Changes to a minibinder against an Acyl-CoA_dh_N domain-containing protein

The target is an Acyl-CoA_dh_N domain-containing protein from Heteroderinae.

Target sequence: MQLINRRIARTTMASLLVRQPSLSGSTPNLSSKVCAEEAGHVQRAKHFVHNDVIPSASHFDSTGEFPWPWVRRAHALGLMNTGMPAENGGIGLPLKAKIGIFESIAYGDIGLGTTLMVSELSQQPLLYAGTSEQKQKYLGPMLEQPLLAVILKYYFIYFLISGD

Starting binder: MDYYDFFAEMFSEFEQEVEREHAEVPSTEETERNKRKLLKNIRSAKKDALDLLERHGSEPNPEGDIYYYAALHIFLGAIAGVLAA

In silico complex, binder last:
Amino acid sequence: MQLINRRIARTTMASLLVRQPSLSGSTPNLSSKVCAEEAGHVQRAKHFVHNDVIPSASHFDSTGEFPWPWVRRAHALGLMNTGMPAENGGIGLPLKAKIGIFESIAYGDIGLGTTLMVSELSQQPLLYAGTSEQKQKYLGPMLEQPLLAVILKYYFIYFLISGD
Amino acid sequence: MDYYDFFAEMFSEFEQEVEREHAEVPSTEETERNKRKLLKNIRSAKKDALDLLERHGSEPNPEGDIYYYAALHIFLGAIAGVLAA
Repeated sequence: MQLINRRIARTTMASLLVRQPSLSGSTPNLSSKVCAEEAGHVQRAKHFVHNDVIPSASHFDSTGEFPWPWVRRAHALGLMNTGMPAENGGIGLPLKAKIGIFESIAYGDIGLGTTLMVSELSQQPLLYAGTSEQKQKYLGPMLEQPLLAVILKYYFIYFLISGD
Repeated sequence: MDYYDFFAEMFSEFEQEVEREHAEVPSTEETERNKRKLLKNIRSAKKDALDLLERHGSEPNPEGDIYYYAALHIFLGAIAGVLAA
């Protein structure tokens, strides 16, 4: 049963990544491949998958434990919060580069890739509509610590979750 | 293509993939229950995302981009739900 569900999720994610529209604020004509600078982040994500995710995947599959060690390592490698703007202390990677990172991680483990993507997209309401104080209070800690964000349906209730 | 049409197509493909994968395995009470559960959750997410885009706008402009991200969040949440099922 989990194998079927994982194949469904992988195929659906791949279709999303291939078919996403050009956003109105995205003026650079980027190909489906990221530029050379942004390719460094994608390559680091691939190394993370080979060195950390694949070697321990059977442990998390068998125990059912949430893979906080992977989340902590991804954070330490600069693979999380990559779209956070420079004014908030981030590196401001464009959407296509962020998706390249998520696609690389999801190739190794679809659950981890989906979790990290959902957590980073949960930042968007605060980035678009939050005050500078709200962004610093709620988004700043995500840069400092390997925290995951969730938004409850419709109300955008913001929760930060730590494995510690 | 506006964002409403984009997500309508993406959710429809998601539903089709559920059908396709379950058609390739023996039909049992367990596999049929799994298919129904996934389709119910995906269709609920589809309704939420499309209603949001219909109410607030689906055009690819700066305001519509906000609602693209909201609908994308709902779509990714549905993928996460498939993994958690």

All structures and binding effects described here are computed predictions, not measurements.

Round 1. The binder receives p.Leu38Pro and p.Phe75Leu. Leu38, in helix 2, grazes target Asn5 and Ile8, while Phe75, in helix 3, rests against target Thr12 and Leu16. If tested, this pair should come out far behind the starting design, our incumbent. No reliable complex emerges. Proline may break helix 2, or leucine may underfill the aromatic ring's space.

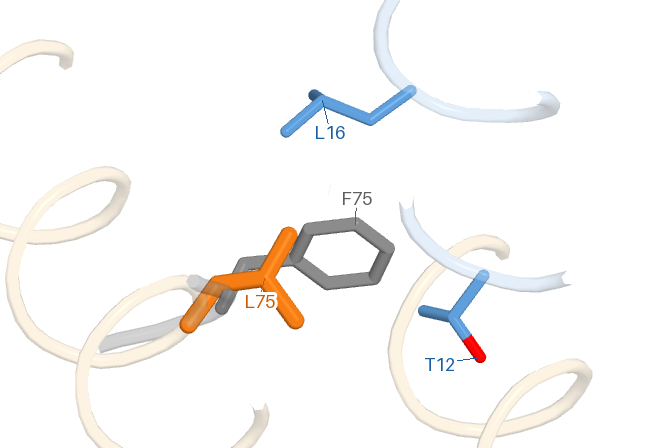
The p.Phe75Leu site, with the old side chain gray, the new one orange, and target Thr12 and Leu16 blue. The close-ups each come from a single predicted structure, whose polar contacts are dashed; only those that persist from model to model count as bonds in the text.

Round 2. Both p.Asp65His and p.Leu83Gly fall in helix 3. Asp65 hydrogen-bonds to target Ser24 and Gly25, and Leu83 lies against target Arg6, Ala9 and Ile110. Once they are introduced, the predicted interaction weakens. The binder's placement becomes uncertain, but histidine probably matches the loop's hydrogen-bond donors poorly, and glycine has no side chain to bury.

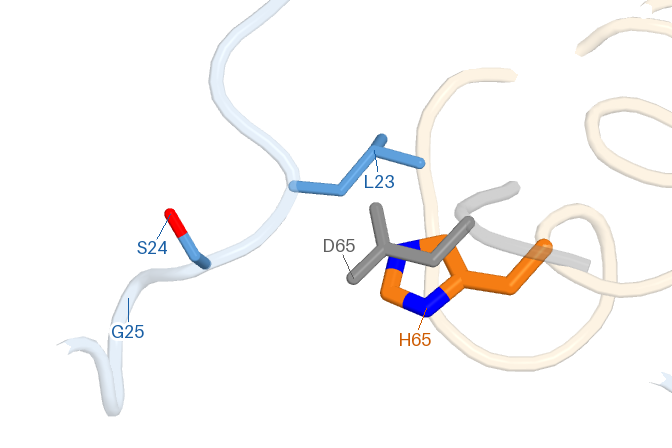
The change p.Asp65His beside target Leu23, Ser24 and Gly25.

Round 3. Next come p.Val18Leu, in helix 1, and p.Ile79Leu, in helix 3. Val18 touches target Ile8, and Ile79 meets target Ala9, Thr12 and Met13. Together they are expected to make the design bind worse. The model cannot place it with confidence. Both positions remain hydrophobic, so shape probably matters for at least one.

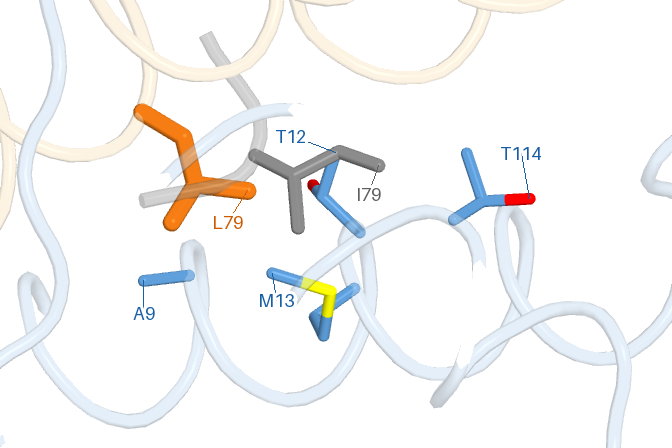
The change p.Ile79Leu among target Ala9, Thr12, Met13 and Thr114.

Round 4. Here p.Asn34Pro accompanies p.Leu72Met. Asn34, in helix 2, touches the target's Met1 and hydrogen-bonds to its Asn5; Leu72, in helix 3, contacts target Leu16 and Leu121. This variant is predicted to bind less tightly than the incumbent. Its contacts are unresolved, though a helical proline is an obvious suspect, and flexible methionine may also fit less well.

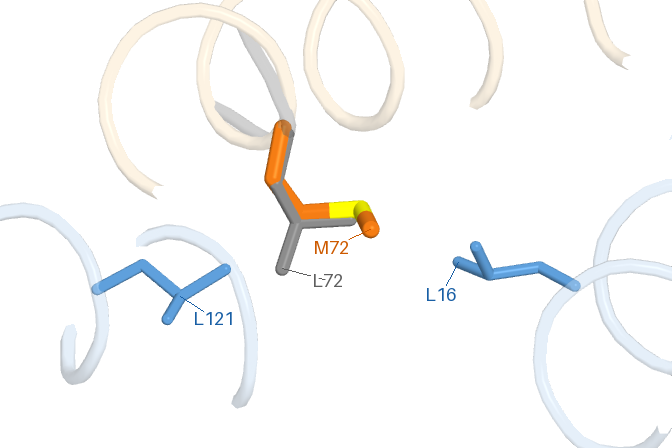
The p.Leu72Met variant laid onto the earlier pose, with target Leu16 and Leu121.

Round 5. The changes are p.Phe14Gln and p.Pro60Val. Phe14, in helix 1, covers target Ile8 and Thr12, while Pro60, in a loop, brushes target Ser24. With these, modelled binding weakens sharply. No dependable docking remains. Trading a hydrophobic ring for an amide seems the likelier cause, although a looser loop could contribute.

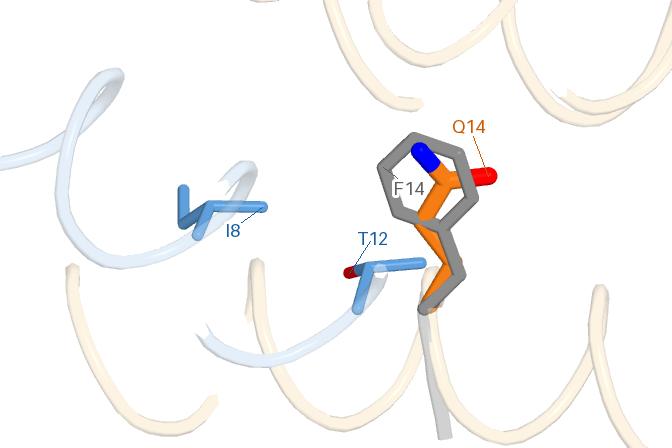
The change p.Phe14Gln beside target Ile8 and Thr12.

Round 6. Two helix 2 side chains lengthen through p.Asn34Gln and p.Asp48Glu. Asn34 engages target Met1 and Asn5, and Asp48 forms a salt bridge with target Lys153. In a test, the variant should finish about level with the incumbent, which stays. Gln34 keeps the Met1 contact but loses the hydrogen bond, and Glu48 finds no steady partner. Those polar links may be worth little, or new contacts elsewhere, with target Ile4 and Leu95, may compensate.

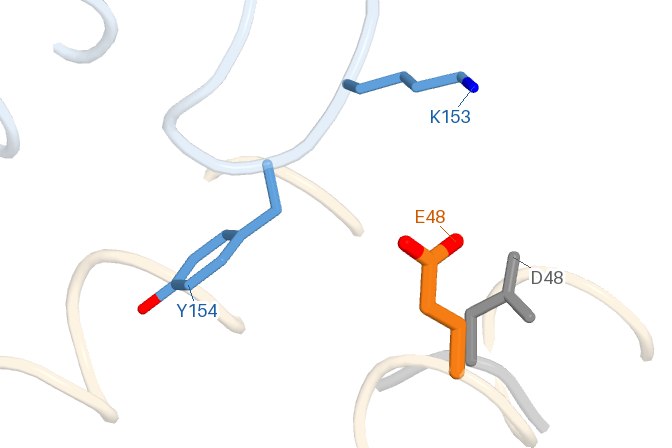
The change p.Asp48Glu with target Lys153 and Tyr154.

Round 7. Helix 3 takes p.Asp65Glu and p.Tyr69Glu. Asp65 hydrogen-bonds to target Ser24 and Gly25, while Tyr69 lies against target Leu23, Gln124 and Tyr128. Once both are in, the computed interaction strengthens greatly, and this becomes the incumbent. Glu65 holds the backbone and side chain of target Ser24 and leans on Leu23. Glu69 contacts target Leu95 and Gln124, and binder Tyr68 also gains Leu95. Extra reach at 65 and a negative charge near target Lys98 could both help, but their contributions cannot be separated.

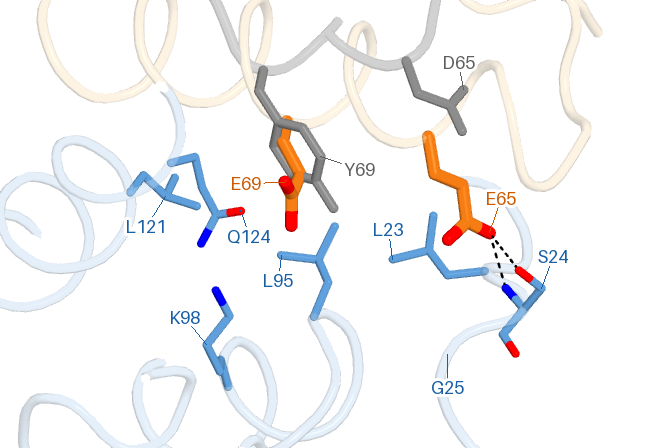
The changes p.Tyr69Glu and p.Asp65Glu with target Leu23, Ser24, Leu95, Lys98 and Gln124.

Round 8. This round combines p.Asp48Asn and p.Glu69Asp. In the incumbent, Asp48 only skims target Lys153, while Glu69 sits against target Leu95 and Gln124. The pair is predicted to make binding worse. Asp69 scarcely reaches those partners, Asn48 just brushes target Tyr154, and binder His73 loses target Val118. Aspartate preserves the charge at 69, so its shorter reach may be the problem.

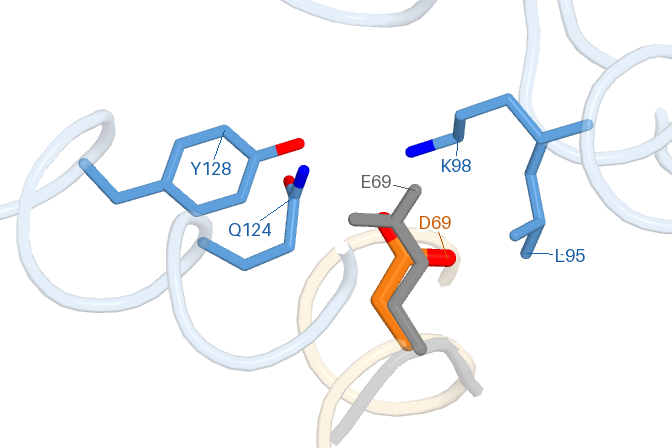
The change p.Glu69Asp with target Leu95, Lys98, Gln124 and Tyr128.

Round 9. Now p.Pro62Val joins p.Glu69Gln. Pro62, at the start of helix 3, grazes target Ser24, and Glu69 contacts target Leu95 and Gln124. The variant is expected to bind less tightly than the incumbent. Gln69 keeps both partners and Val62 remains peripheral, so the contacts do not explain the loss. The missing charge or a less stable helix start might.

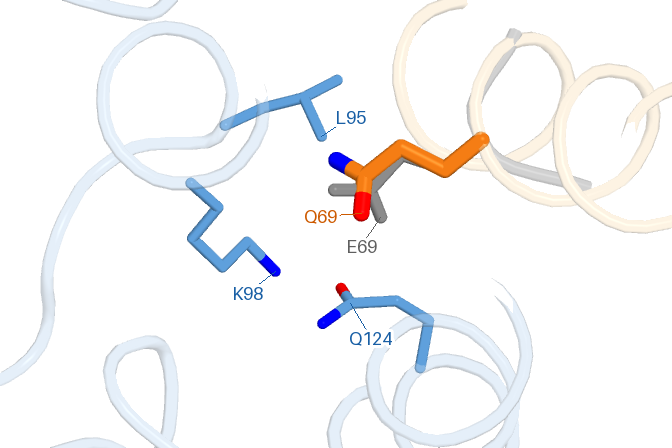
The change p.Glu69Gln with target Leu95, Lys98 and Gln124.

Round 10. The changes are p.Glu65Met and p.Ile79Asn. Glu65 holds target Leu23 and Ser24, and Ile79 nestles among target Ala9, Thr12, Met13 and Thr114. With them, predicted binding falls steeply. Met65 keeps Leu23 without the hydrogen bonds, and Asn79 retains only Ala9, bonding to its backbone. The binder shifts, with helix 2 gaining target Gln134 and Lys137 as helix 3 loses target Leu95 and Gln124. Each site has probably been given the opposite polarity to the one it prefers.

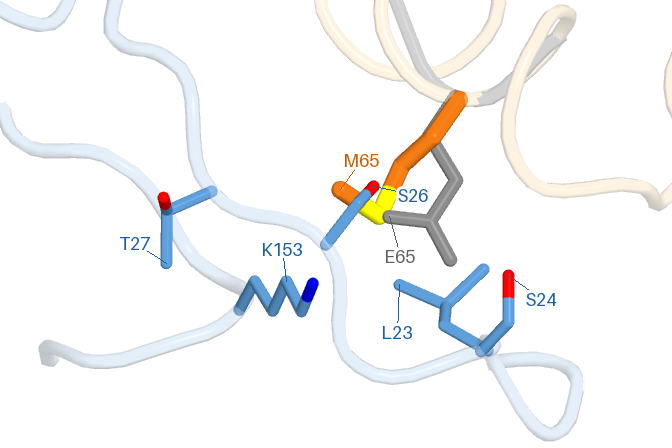
The change p.Glu65Met, with the old binder laid onto the new pose, near target Leu23, Ser24, Ser26 and Thr27.

Round 11. Two serines enter through p.Thr31Ser and p.His73Ser. Thr31, in helix 2, touches target Met1; His73, in helix 3, lies across target Val118, Leu121 and Ser122. If tested, this design should trail the incumbent. Both serines make only glancing contact, and binder Glu30 also loses Met1. The smaller side chains likely leave space unfilled.

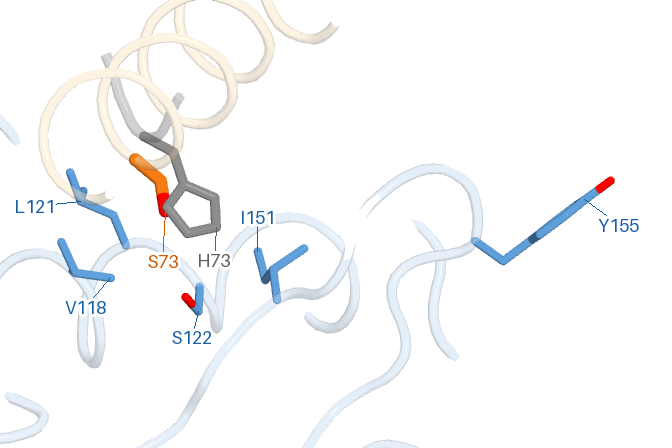
The change p.His73Ser with target Val118, Leu121, Ser122 and Ile151.

Round 12. Next are p.Asp2Thr and p.Glu30Ala. Asp2, in the binder's opening loop, has no steady target partner, and Glu30, in helix 2, rests on target Met1. Once they are made, the modelled interaction strengthens, and both are carried forward. Thr2 still has no partner and Ala30 hardly reaches Met1, so the contacts offer no explanation. Alanine's helix preference or the reduced negative charge may help.

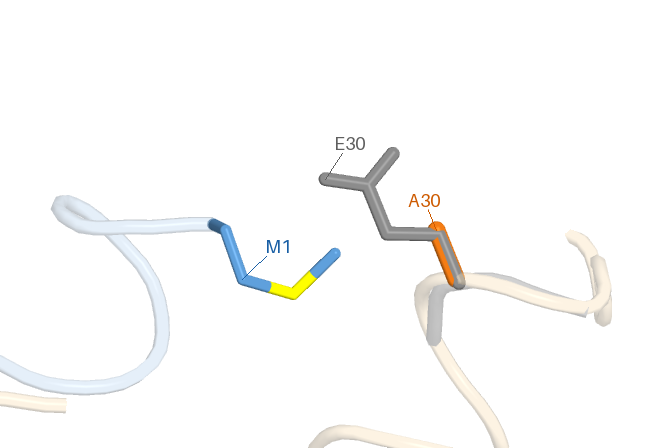
The change p.Glu30Ala beside target Met1.

Round 13. Helix 1 takes p.Met10Ile and p.Glu17Gln. Met10 contacts target Ser15, Leu16 and Arg19, and Glu17 contacts target Ile8 and Thr11. The pair is predicted to make the design bind better, giving a new incumbent. Ile10 keeps Ser15 and Leu16 but releases Arg19, Gln17 keeps both partners, and binder Tyr68 loses target Leu95. No added contact accounts for the gain; a more rigid side chain at 10 or a neutral one beside Ile8 may be responsible.

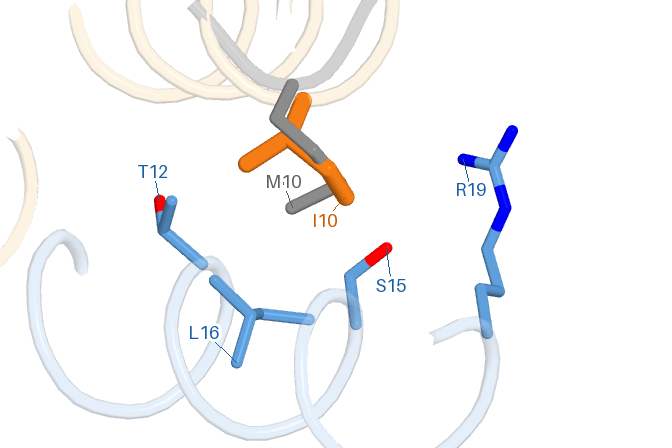
The change p.Met10Ile with target Thr12, Ser15, Leu16 and Arg19.

Round 14. Tyrosines arrive through p.Ile10Tyr and p.Ala30Tyr. Ile10 sits on target Ser15 and Leu16, while Ala30 grazes target Met1. This variant is computed to bind less tightly than the incumbent. Tyr30 stays marginal, whereas Tyr10 contacts target Leu16 and Arg19 and hydrogen-bonds to the arginine's backbone. However, binder Phe6 loses Leu16, and binder Glu13 loses its bonds to target Ser15 and Arg19. The ring at 10 probably crowds its neighbours.

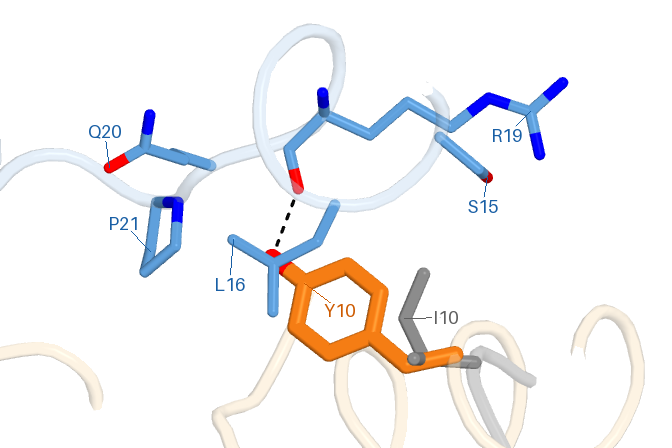
The change p.Ile10Tyr with target Ser15, Leu16, Arg19, Gln20 and Pro21.

Round 15. Both p.Phe6Tyr and p.His22Asn lie in helix 1. Phe6 is surrounded by target Leu16, Arg19, Gln20 and Pro21, and His22 touches target Ile4. With these changes, expected binding drops a long way. The complex is too uncertain to read. A hydroxyl may be hard to accommodate at 6, and asparagine may cover Ile4 poorly.

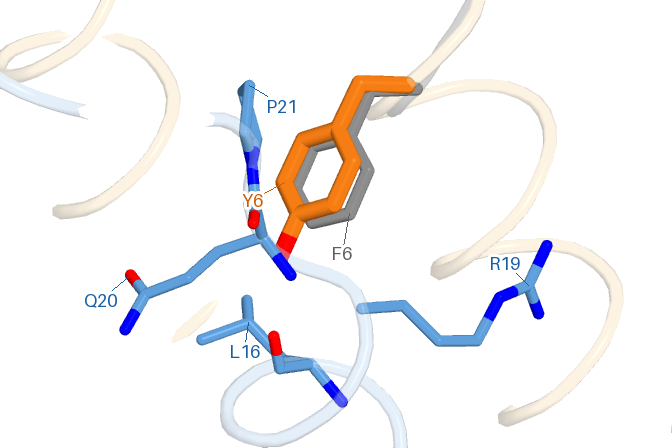
The p.Phe6Tyr variant laid onto the earlier pose, with target Leu16, Arg19, Gln20 and Pro21.

Round 16. Here p.Glu9Gln comes with p.Leu83Pro. Glu9, in helix 1, forms a salt bridge with target Arg19, and Leu83 contacts target Arg6, Ala9 and Ile110. Put to a test, the variant should land far behind the incumbent. No trustworthy arrangement is found. Glutamine cannot supply the charge, and proline probably distorts the end of helix 3; either could be costly.

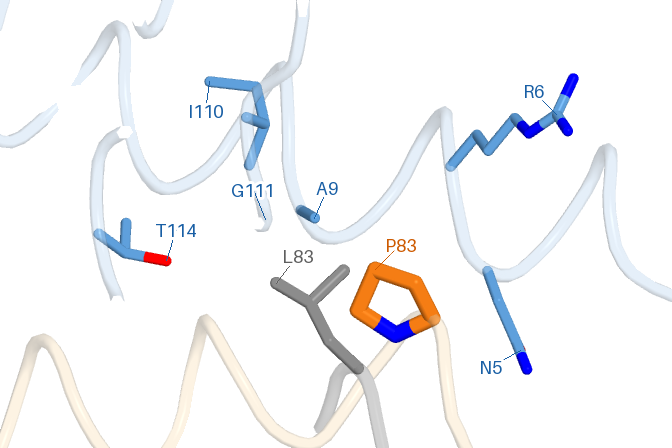
The change p.Leu83Pro with target Asn5, Arg6, Ala9 and Ile110.

Round 17. The changes are p.Leu38Phe and p.Glu65Pro. Leu38 brushes target Asn5 and Ile8, while Glu65 leans on target Leu23 and hydrogen-bonds to Ser24. Once they are introduced, the predicted interaction weakens greatly. Phe38 settles against Asn5 and Ile8, but binder Asn34 loses its bond to Asn5, and Pro65 merely skims target Leu95. Releasing the Ser24 loop plausibly outweighs the added packing, though the larger ring may itself be disruptive.

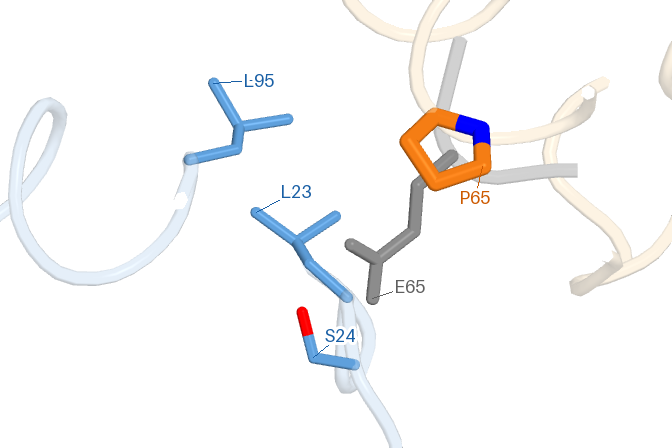
The change p.Glu65Pro with target Leu23, Ser24 and Leu95.

The best design is the incumbent from round 13, carrying p.Asp2Thr, p.Met10Ile, p.Glu17Gln, p.Glu30Ala, p.Asp65Glu and p.Tyr69Glu. It is predicted to bind far better than the start, with a confidently modelled interface.

Final binder: MTYYDFFAEIFSEFEQQVEREHAEVPSTEATERNKRKLLKNIRSAKKDALDLLERHGSEPNPEGEIYYEAALHIFLGAIAGVLAA

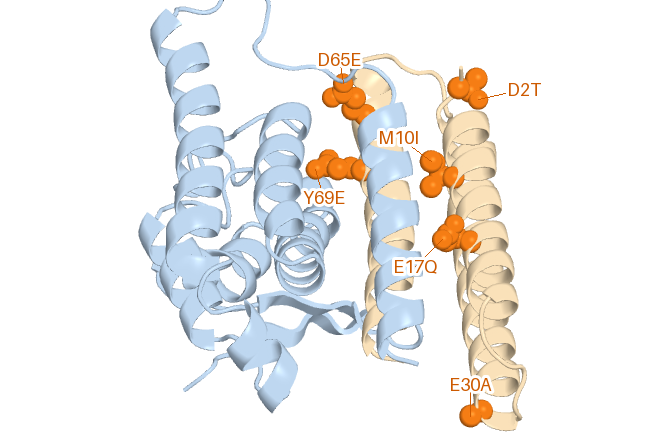
The whole final complex, with the target pale blue, the binder pale orange, and side chains that differ from the start as orange spheres.

The predictions favor a closely fitted hydrophobic face against the target's N-terminal helix, built from binder Phe6, Ile10, Phe14, Val18, Leu72, Phe75, Leu76, Ile79 and Leu83. Polar groups border it: binder Glu9 and Glu13 pair with target Arg19, and binder His73 covers target Val118 and Leu121 while hydrogen-bonding to Ser122.

They also favor two acids early in helix 3. Binder position 65 suits a carboxylate that can hydrogen-bond to target Ser24. Position 69 appears to need both the length and the charge of glutamate, which forms a salt bridge with target Lys98 in the final model. Binder positions 2, 17 and 30 can do without their acids.

Because every change comes paired, these preferences remain inferences. On that basis, the predictions argue against new prolines in the helices, smaller or more polar residues on the hydrophobic face, and a bulky ring at binder position 10. Even conservative swaps on that face deserve caution, as does any new contact that displaces a neighbour's.